# A minibinder against a DUF4288 domain-containing protein

The starting design is a 65-residue minibinder that lays two strands and its second helix against a DUF4288 domain-containing protein from a Hyphomicrobiaceae bacterium. All structures and reported effects come from computational prediction, not measurement.

Target sequence: MFSWLRRRDEQIYPKDEMGEALYRFCSNPGKLPAEVAVWYDVYFDAEADADAVAKVLEQRRIDVMRDHDEEPNEGYGPWNIDFELPVRARHIDLKMSHDQIGRLVADYRGKIATCDISKWDGDEDE

Starting binder: GLEIEASDSFRVLVNGKEVEPSAEKIVEALASGDEVVLIIKNLNKQEIRYSASQVLRKLFRLLRR

Structure prediction before any mutation:
């Protein structure tokens, strides 16, 4: 286990949030797919703000799930949206995606609760 | 049955006891009326808890994606 992690290429996997997520997804750069799915789970204090962000995403043809959490986590509001985006499996693209979503969400007083990377099996045509 | 490929970033509890994440076991636990909690550790090291109404949706996304 530790021999695989003995030296990671910090140019491919910088020591930041998205670099860590990419490394957890696939620690072997030679096996990275062209794209990954980045899953965003976001919470808002107000339903109107959650709906506004969902509509922005839906205008860009992103499917958004909406939910109401009757027992929200400490520090989070009860109005949830979650969605996924195909992103090139390169740190710069992942960081750009996370920064853009973070800004959009924050503009509506929301917070990203979790962000994770998984396989993307869909067509790469946007 | 479906096997869920767990990452180090998430855990599943059934009645407060951690179990190996498996869609079949989770569906069985929900059908039995057991309490199922999904915990995902976010980038700020907070543990985000997801209850039964959200668990299958989020687990299937973790599995597929």
């Amino acid at each position: 286990m530790f021999s695989w992690l003995r030296r990671r290429d910090e140019q491919i996997y910088p020591k930041d949030e998205m670099g860590e997520a990419l490394y957890r997804f696939c620690s072997n750069p030679g096996k990275l797919p062209a794209e990954v799915a980045v899953w965003y789970d976001v919470y808002f204090d107000a339903e109107a703000d959650a709906d506004a962000v969902a509509k922005v995403l839906e205008q860009r043809r992103i499917d958004v799930m909406r939910d109401h959490d009757e027992e929200p986590n400490e520090g989070y509001g009860p109005w949830n949206i979650d969605f996924e985006l195909p992103v090139r499996a390169r740190h710069i693209d992942l960081k750009m995606s996370h920064d853009q979503i973070g800004r959009l969400v924050a503009d509506y007083r929301g917070k990203i609760a979790t962000c994770d990377i998984s396989k993307w099996d869909g067509d790469e045509d946007e | 049955g479906l096997e869920i490929e767990a990452s180090d970033s998430f855990r599943v509890l059934v009645n407060g006891k951690e179990v190996e994440p498996s869609a079949e076991k989770i569906v069985e636990a929900l059908a039995s009326g057991d309490e199922v909690v999904l915990i995902i550790k976010n980038l700020n090291k907070q543990e985000i808890r997801y209850s039964a109404s959200q668990v299958l949706r989020k687990l299937f996304r973790l599995l597929r994606r």

On the binder's strands, Ile40, Asn42, Gln46, Ile48 and Tyr50 cover target Asp41, Tyr76, Ala113 and Thr114. The binder's second helix and tail present arginines and a lysine to the target's acidic Asp41, Asp67, Asp82 and Glu84, beside its Trp39. Each mutant is built on, and compared with, the parent sequence, meaning the best binder up to that point.

## The strands and the start of the second helix

Looking at N42I, Y50E and Q54H, the predicted binding verdict is unfavorable. In the parent, binder Asn42 hydrogen-bonds to target Tyr76 and the Ala113 backbone, binder Tyr50 to target Asp41 and Thr114, and binder Gln54 to target Tyr43. The mutant has no reliable pose. Isoleucine cannot make side-chain hydrogen bonds and glutamate may repel Asp41, but the effects cannot be separated.

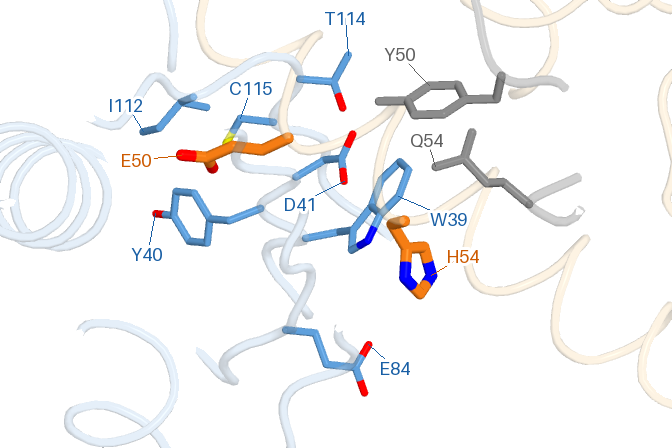
Y50E and Q54H are overlaid on the parent pose near target Trp39, Asp41 and Thr114, with old side chains gray, new ones orange and target residues blue. Only one of the repeated predictions is pictured each time, with dashes for its possible hydrogen bonds; a bond that most other predictions lack is treated as absent in the text.

When it comes to N44S, Q46E and Q54K, predicted binding gets worse. Binder Asn44 has no stable contact to lose, whereas binder Gln46 and Gln54 hydrogen-bond to target Tyr76 and Tyr43. Disturbing those bonds may be the cost, although the mutant's placement is uncertain.

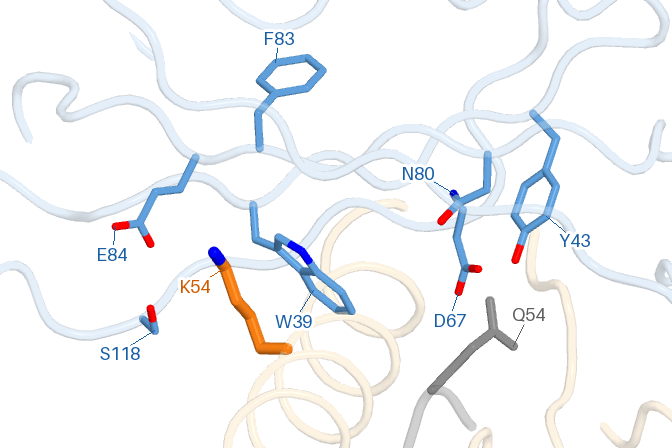
Q54K is overlaid on the parent pose near target Tyr43, Asp67 and Asn80.

## The second helix, the tail and neighboring positions

The computed binding call for R61H and R65K is no change. Binder His61 gives up arginine's salt bridge to target Asp82, but still lies against target Trp39 and hydrogen-bonds to it and to Glu84. In the tail, binder Lys65 loses the bridge to target Glu84 and only grazes Lys119. The new bonds may offset these losses.

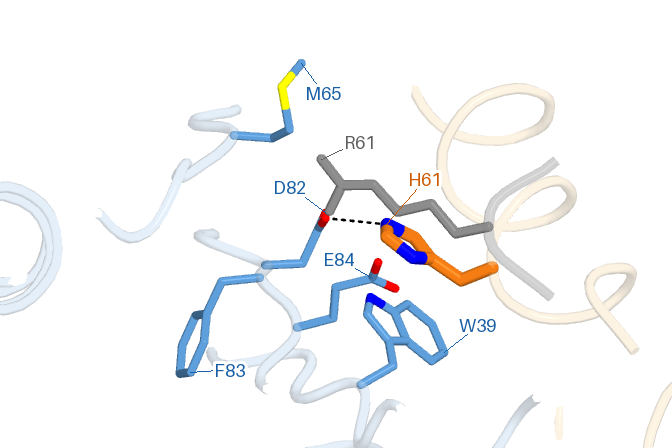
R61H is shown with target Trp39, Asp82 and Glu84.

R61E and R65Y, applied to this binder, yield a predicted equivalent of the parent sequence. Both mutations remove arginines that pair with target acids, and one reverses the charge. No dependable pose emerges, so contacts cannot explain the tolerance.

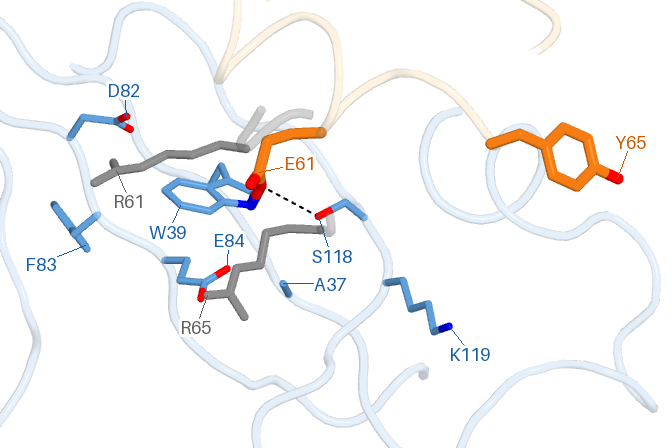
R61E and R65Y are shown with target Trp39, Asp82, Glu84 and Ser118.

For R61H with R65A, the predicted verdict is neutral. Alanine cannot reproduce binder Arg65's bridge to target Glu84 or its reach to Ser118. The pose is again uncertain, but the repeated tolerance suggests that neither arginine is essential.

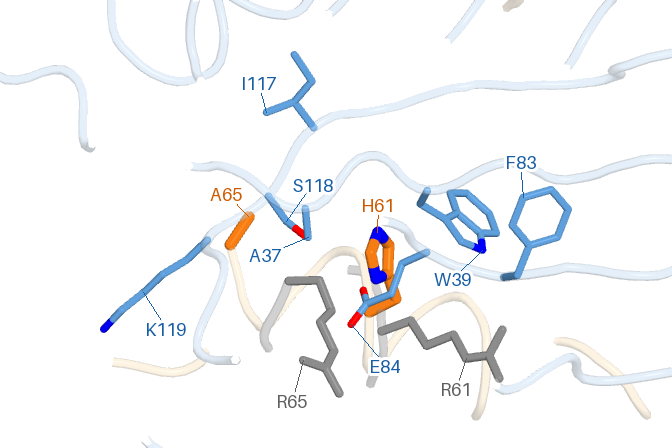
R61H and R65A are shown with target Trp39, Glu84 and Ser118.

With L43V, R49I and Q54V, modelled binding gets worse, and the mutant lacks a clear placement. Binder Leu43 rests on target Glu17, which a shorter valine may not reach. Binder Arg49 bonds to target Asn73 through its backbone, so that contact need not depend on the side chain. Valine at binder position 54 cannot hydrogen-bond to target Tyr43, one plausible cost among several.

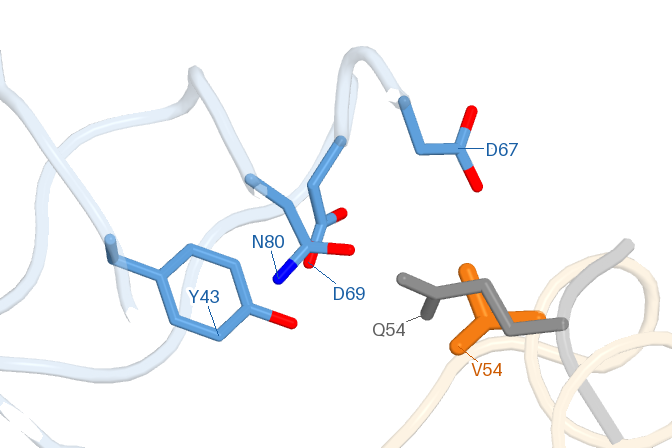
Q54V is overlaid on the parent pose near target Tyr43, Asp67 and Asn80.

The predicted call for R64K and R65E is no change. Both tail arginines pair with target Glu84 in the parent, and the mutant keeps one positive charge while reversing the other. Its pose is unresolved, but the result suggests that these flexible terminal pairings contribute little.

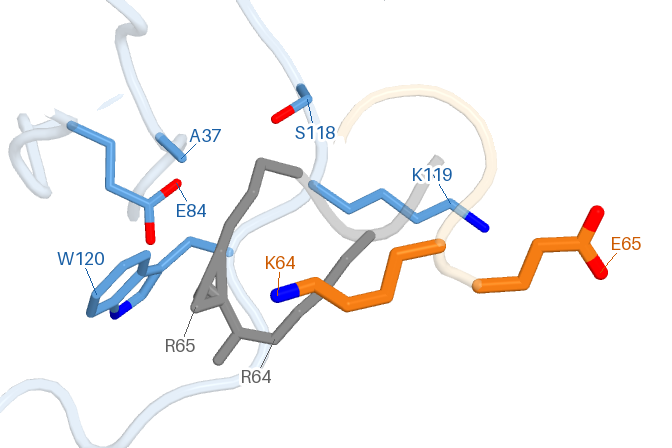
R64K and R65E are overlaid on the parent pose near target Glu84, Ser118 and Lys119.

Y50D and R57N together yield a binder predicted to be looser, with no trustworthy pose. Binder Tyr50 loses the ring and hydroxyl that engage target Asp41, and the replacement acid may repel that residue. Asparagine also lacks the charge with which binder Arg57 bridges to target Asp67 and Asp82.

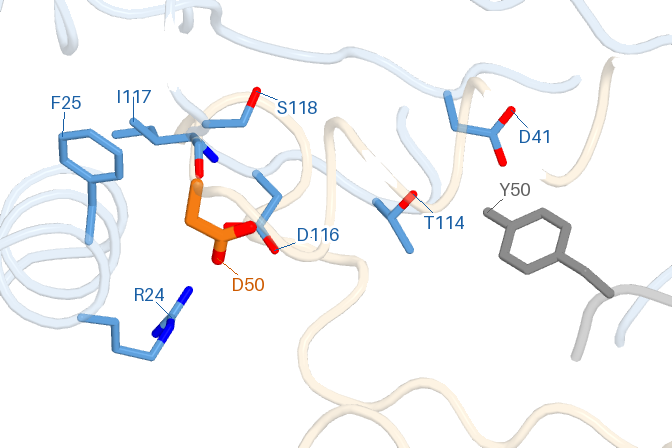
Y50D is overlaid on the parent pose near target Asp41, Thr114 and Asp116.

Looking at R57K and R64Y, the computed verdict is neutral. Binder Lys57 only brushes target Met65, and binder Tyr64 finds no lasting partner. The salt bridges of both former arginines disappear, as do those from binder Lys58 to target Asp41 and Asp82. The contacts do not explain why this costs so little.

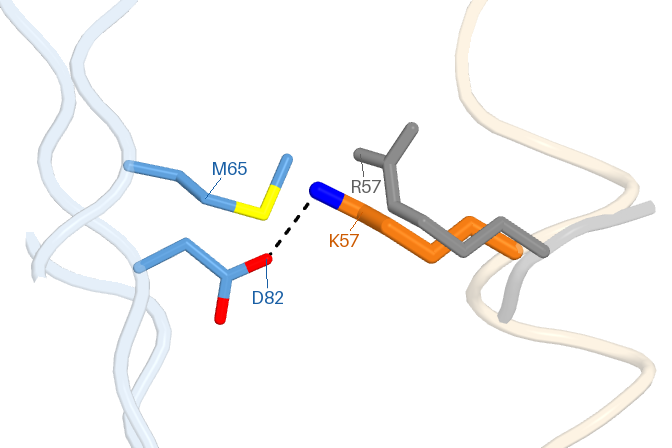
R57K is shown near target Met65 and Asp82, with the parent binder overlaid on the mutant pose.

When it comes to R61L and L62I, predicted binding stays where it was. Binder Leu61 keeps contact with target Trp39 without bridging to Asp82, while binder Ile62 and Lys58 lose touch with that tryptophan. Position 61 apparently does not need a charge.

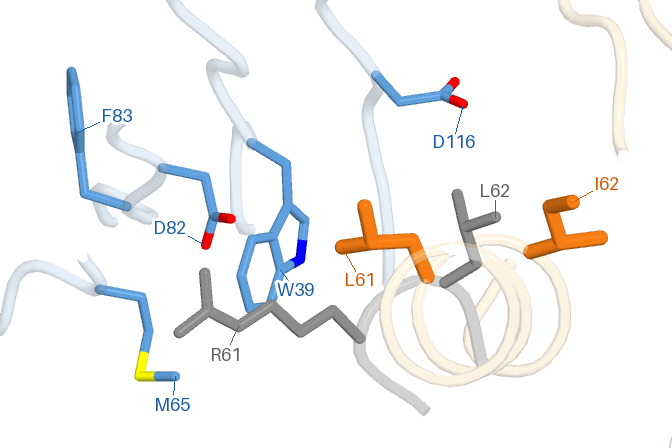
R61L and L62I are shown with target Trp39, Asp82 and Asp116.

The predicted call for K58S and R61D is a loss, and the pose is uncertain. In the parent, both binder residues lie on target Trp39 and pair with Asp82. Since glutamate is tolerated at position 61, negative charge alone is an unlikely explanation. Shortening both side chains may leave the tryptophan poorly covered.

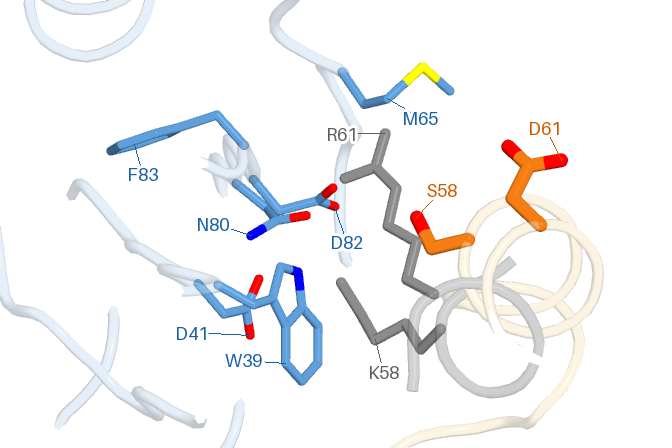
K58S and R61D are overlaid on the parent pose near target Trp39, Asp41 and Asp82.

## The loops and the flanks of the central interface

S9N and L43F, applied to this binder, yield a much tighter predicted binder. Both lie in loops. Where Ser9 only skims target Arg24, binder Asn9 packs against it and hydrogen-bonds to target Asp116. Binder Phe43 extends leucine's contact with target Glu17 to Asp16, and binder Arg65 gains a bridge to target Asp116. The larger side chains probably fill space at the rim of the interface, although their shares are unknown. This mutant becomes the parent sequence.

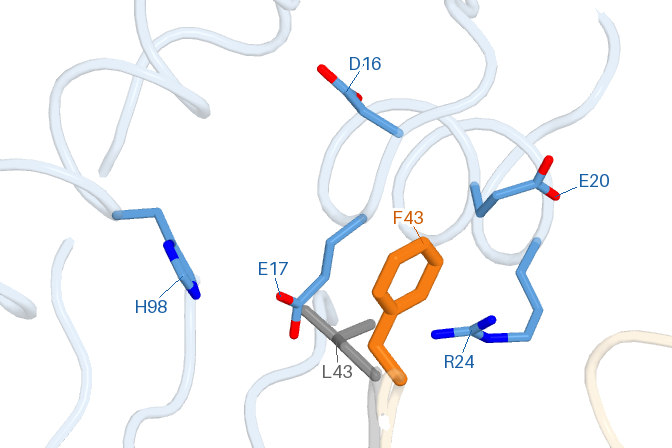
L43F is shown with target Asp16, Glu17, Glu20 and His98.

For S51Q with K58I, the predicted verdict is neutral. Binder Gln51 adds a loop hydrogen bond to target Glu71. Binder Ile58 trades lysine's bridges to target Asp41 and Asp82 for nonpolar contact with Trp39, and binder Ser53 loses its bond to target Asp67. Gains and losses appear to balance, and the mutations are not retained here.

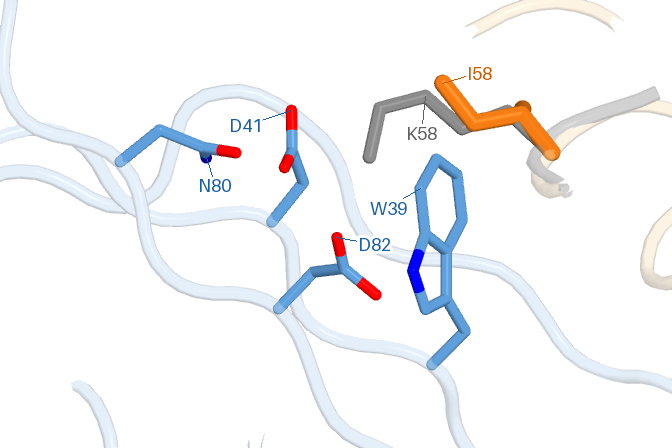
K58I is shown with target Trp39, Asp41 and Asp82.

With I40H, N42L and Q46Y, predicted binding gets much worse, and no credible pose remains. These binder strand positions normally contact target Thr114, the Ala113 backbone and Tyr76. Leucine removes Asn42's hydrogen bonding, and the two rings may crowd this closely fitted patch.

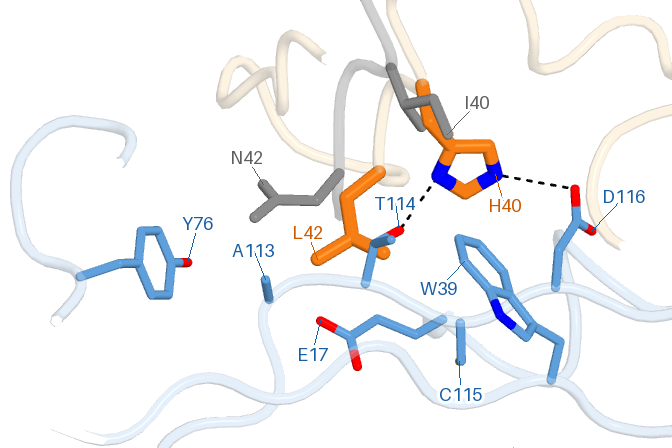
I40H and N42L are shown with target Tyr76, Ala113 and Thr114.

The computed call for N42D and R61L is a large loss. Binder Asp42 still bonds to target Tyr76 but no longer to the Ala113 backbone, and binder Gln46 shifts from target Tyr76 to the Glu74 backbone. Binder Leu61 stays on target Trp39. Because R61L is tolerated in an earlier mutant, N42D is the likelier cause: aspartate lacks the amide that can donate a hydrogen bond to a backbone carbonyl.

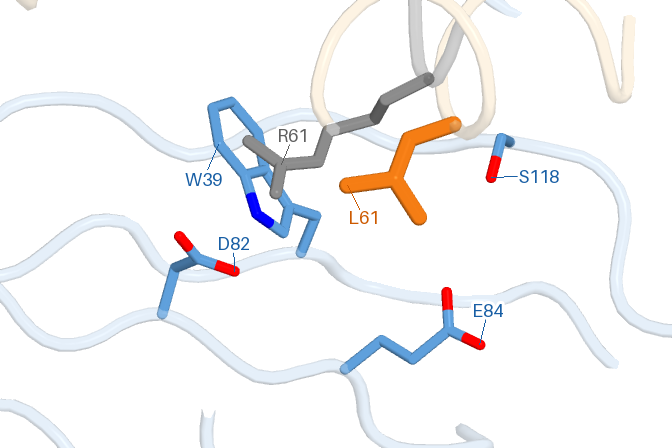
R61L is shown with target Trp39, Asp82 and Glu84.

## The surface around target Asp41

I26V, Q54R and K58I together yield a binder predicted to be tighter. Binder position 26, in the first helix, makes no stable target contact before or after. Binder Arg54 keeps glutamine's hydrogen bonds to target Tyr43 and Asn80 and adds salt bridges to Asp41, Asp67 and Asp82. Binder Ile58 packs against target Trp39.

Arginine thus appears to take over the acids that Lys58 releases, leaving position 58 free to cover the tryptophan. Its branched charged group can serve several partners at once, which lysine does less readily. No mutation is isolated, and all three enter the parent sequence.

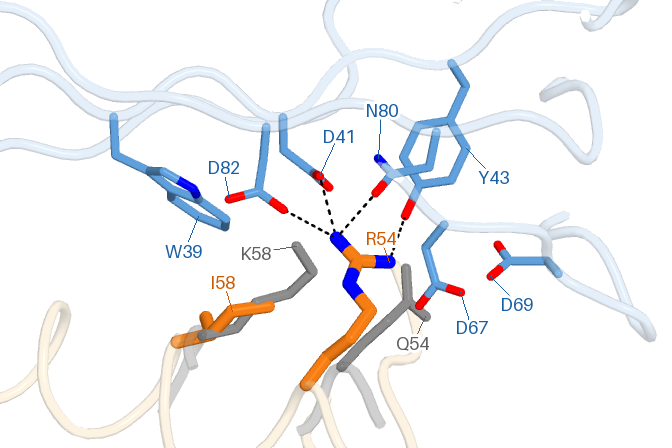
Q54R and K58I are shown with target Trp39, Asp41, Tyr43, Asp67 and Asp82.

Looking at E5M and Y50N, the predicted verdict is strongly unfavorable, with no reliable pose. Binder Glu5 has no steady partner, whereas binder Tyr50 lies against target Trp39 and Asp41 and hydrogen-bonds to the latter. Losing the ring is the likelier cause, consistent with the earlier mutants carrying glutamate or aspartate there.

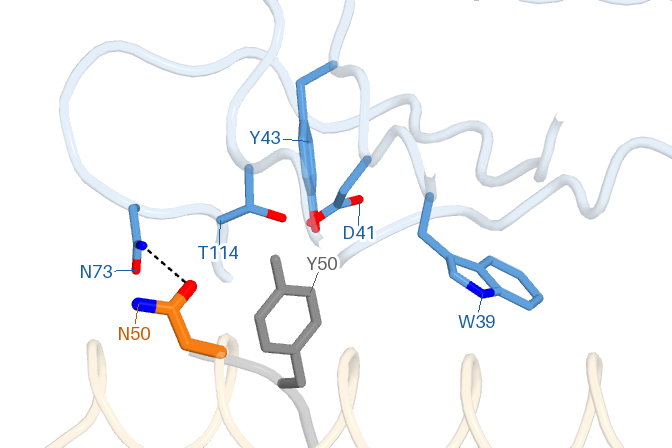
Y50N is shown with target Trp39, Asp41 and Thr114.

When it comes to I48S and R54Y, modelled binding gets much worse, and the placement is uncertain. Serine is probably too small to replace binder Ile48 against target Tyr76 and Ala113. Tyrosine cannot form binder Arg54's salt bridges to the target's aspartates. Either could account for the loss.

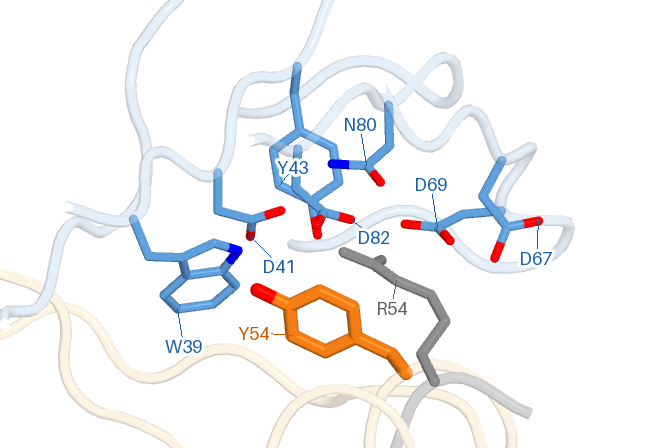
R54Y is overlaid on the parent pose near target Asp41, Tyr43, Asp67 and Asp82.

## The N-terminal loop

The predicted call for A6P and S51Q is a gain. Binder Ala6 has no stable contact, but Pro6 settles against target Tyr23, Arg24 and Ser27. Nearby, binder Leu2 reaches target Leu5, and binder Glu3 pairs with target Lys15. Binder Gln51, previously a serine without a partner, only grazes target Glu71. Proline may stiffen the loop in a useful shape and is the likelier contributor, though it is not tested alone. Both mutations are kept.

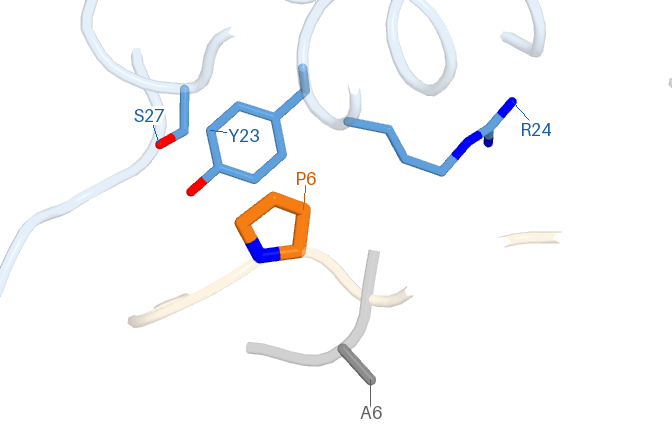
A6P is shown near target Tyr23, Arg24 and Ser27, with the parent binder overlaid on the mutant pose.

## What the target wants from a binder

The best design overall carries A6P, S9N, I26V, L43F, S51Q, Q54R and K58I. It is predicted to bind far better than the starting design, with a confidently modelled interface.

Final binder: GLEIEPSDNFRVLVNGKEVEPSAEKVVEALASGDEVVLIIKNFNKQEIRYQASRVLRILFRLLRR

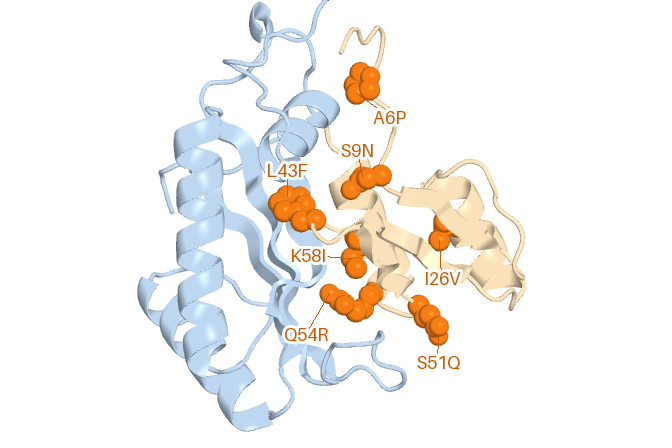
The final complex shows the target in pale blue and the binder in pale orange, with side chains that differ from the start as orange spheres.

At the center, the predictions favor an amide at binder position 42 for target Tyr76 and the Ala113 backbone, supported by binder Gln46 and the nonpolar Ile40 and Ile48. They favor tyrosine at binder position 50 against target Trp39 and Asp41. On the helix, they favor arginine at 54 for the target's aspartates, combined with isoleucine at 58 over its Trp39.

At the rim, the favored binder residues are Pro6 and Asn9 beside target Arg24, and Phe43, which in the final model lies against target Glu17, Met18, Ala21, His98 and Cys115. Binder positions 61, 64 and 65 tolerate varied side chains despite their salt bridges.

Although these mutations are all tested in combination, the predictions argue against replacing binder Asn42 with an acid or a nonpolar residue, removing the ring at 50, or shortening 58 and 61 together. They also disfavor mutants with serine at 48, or with histidine, lysine, valine or tyrosine at 54.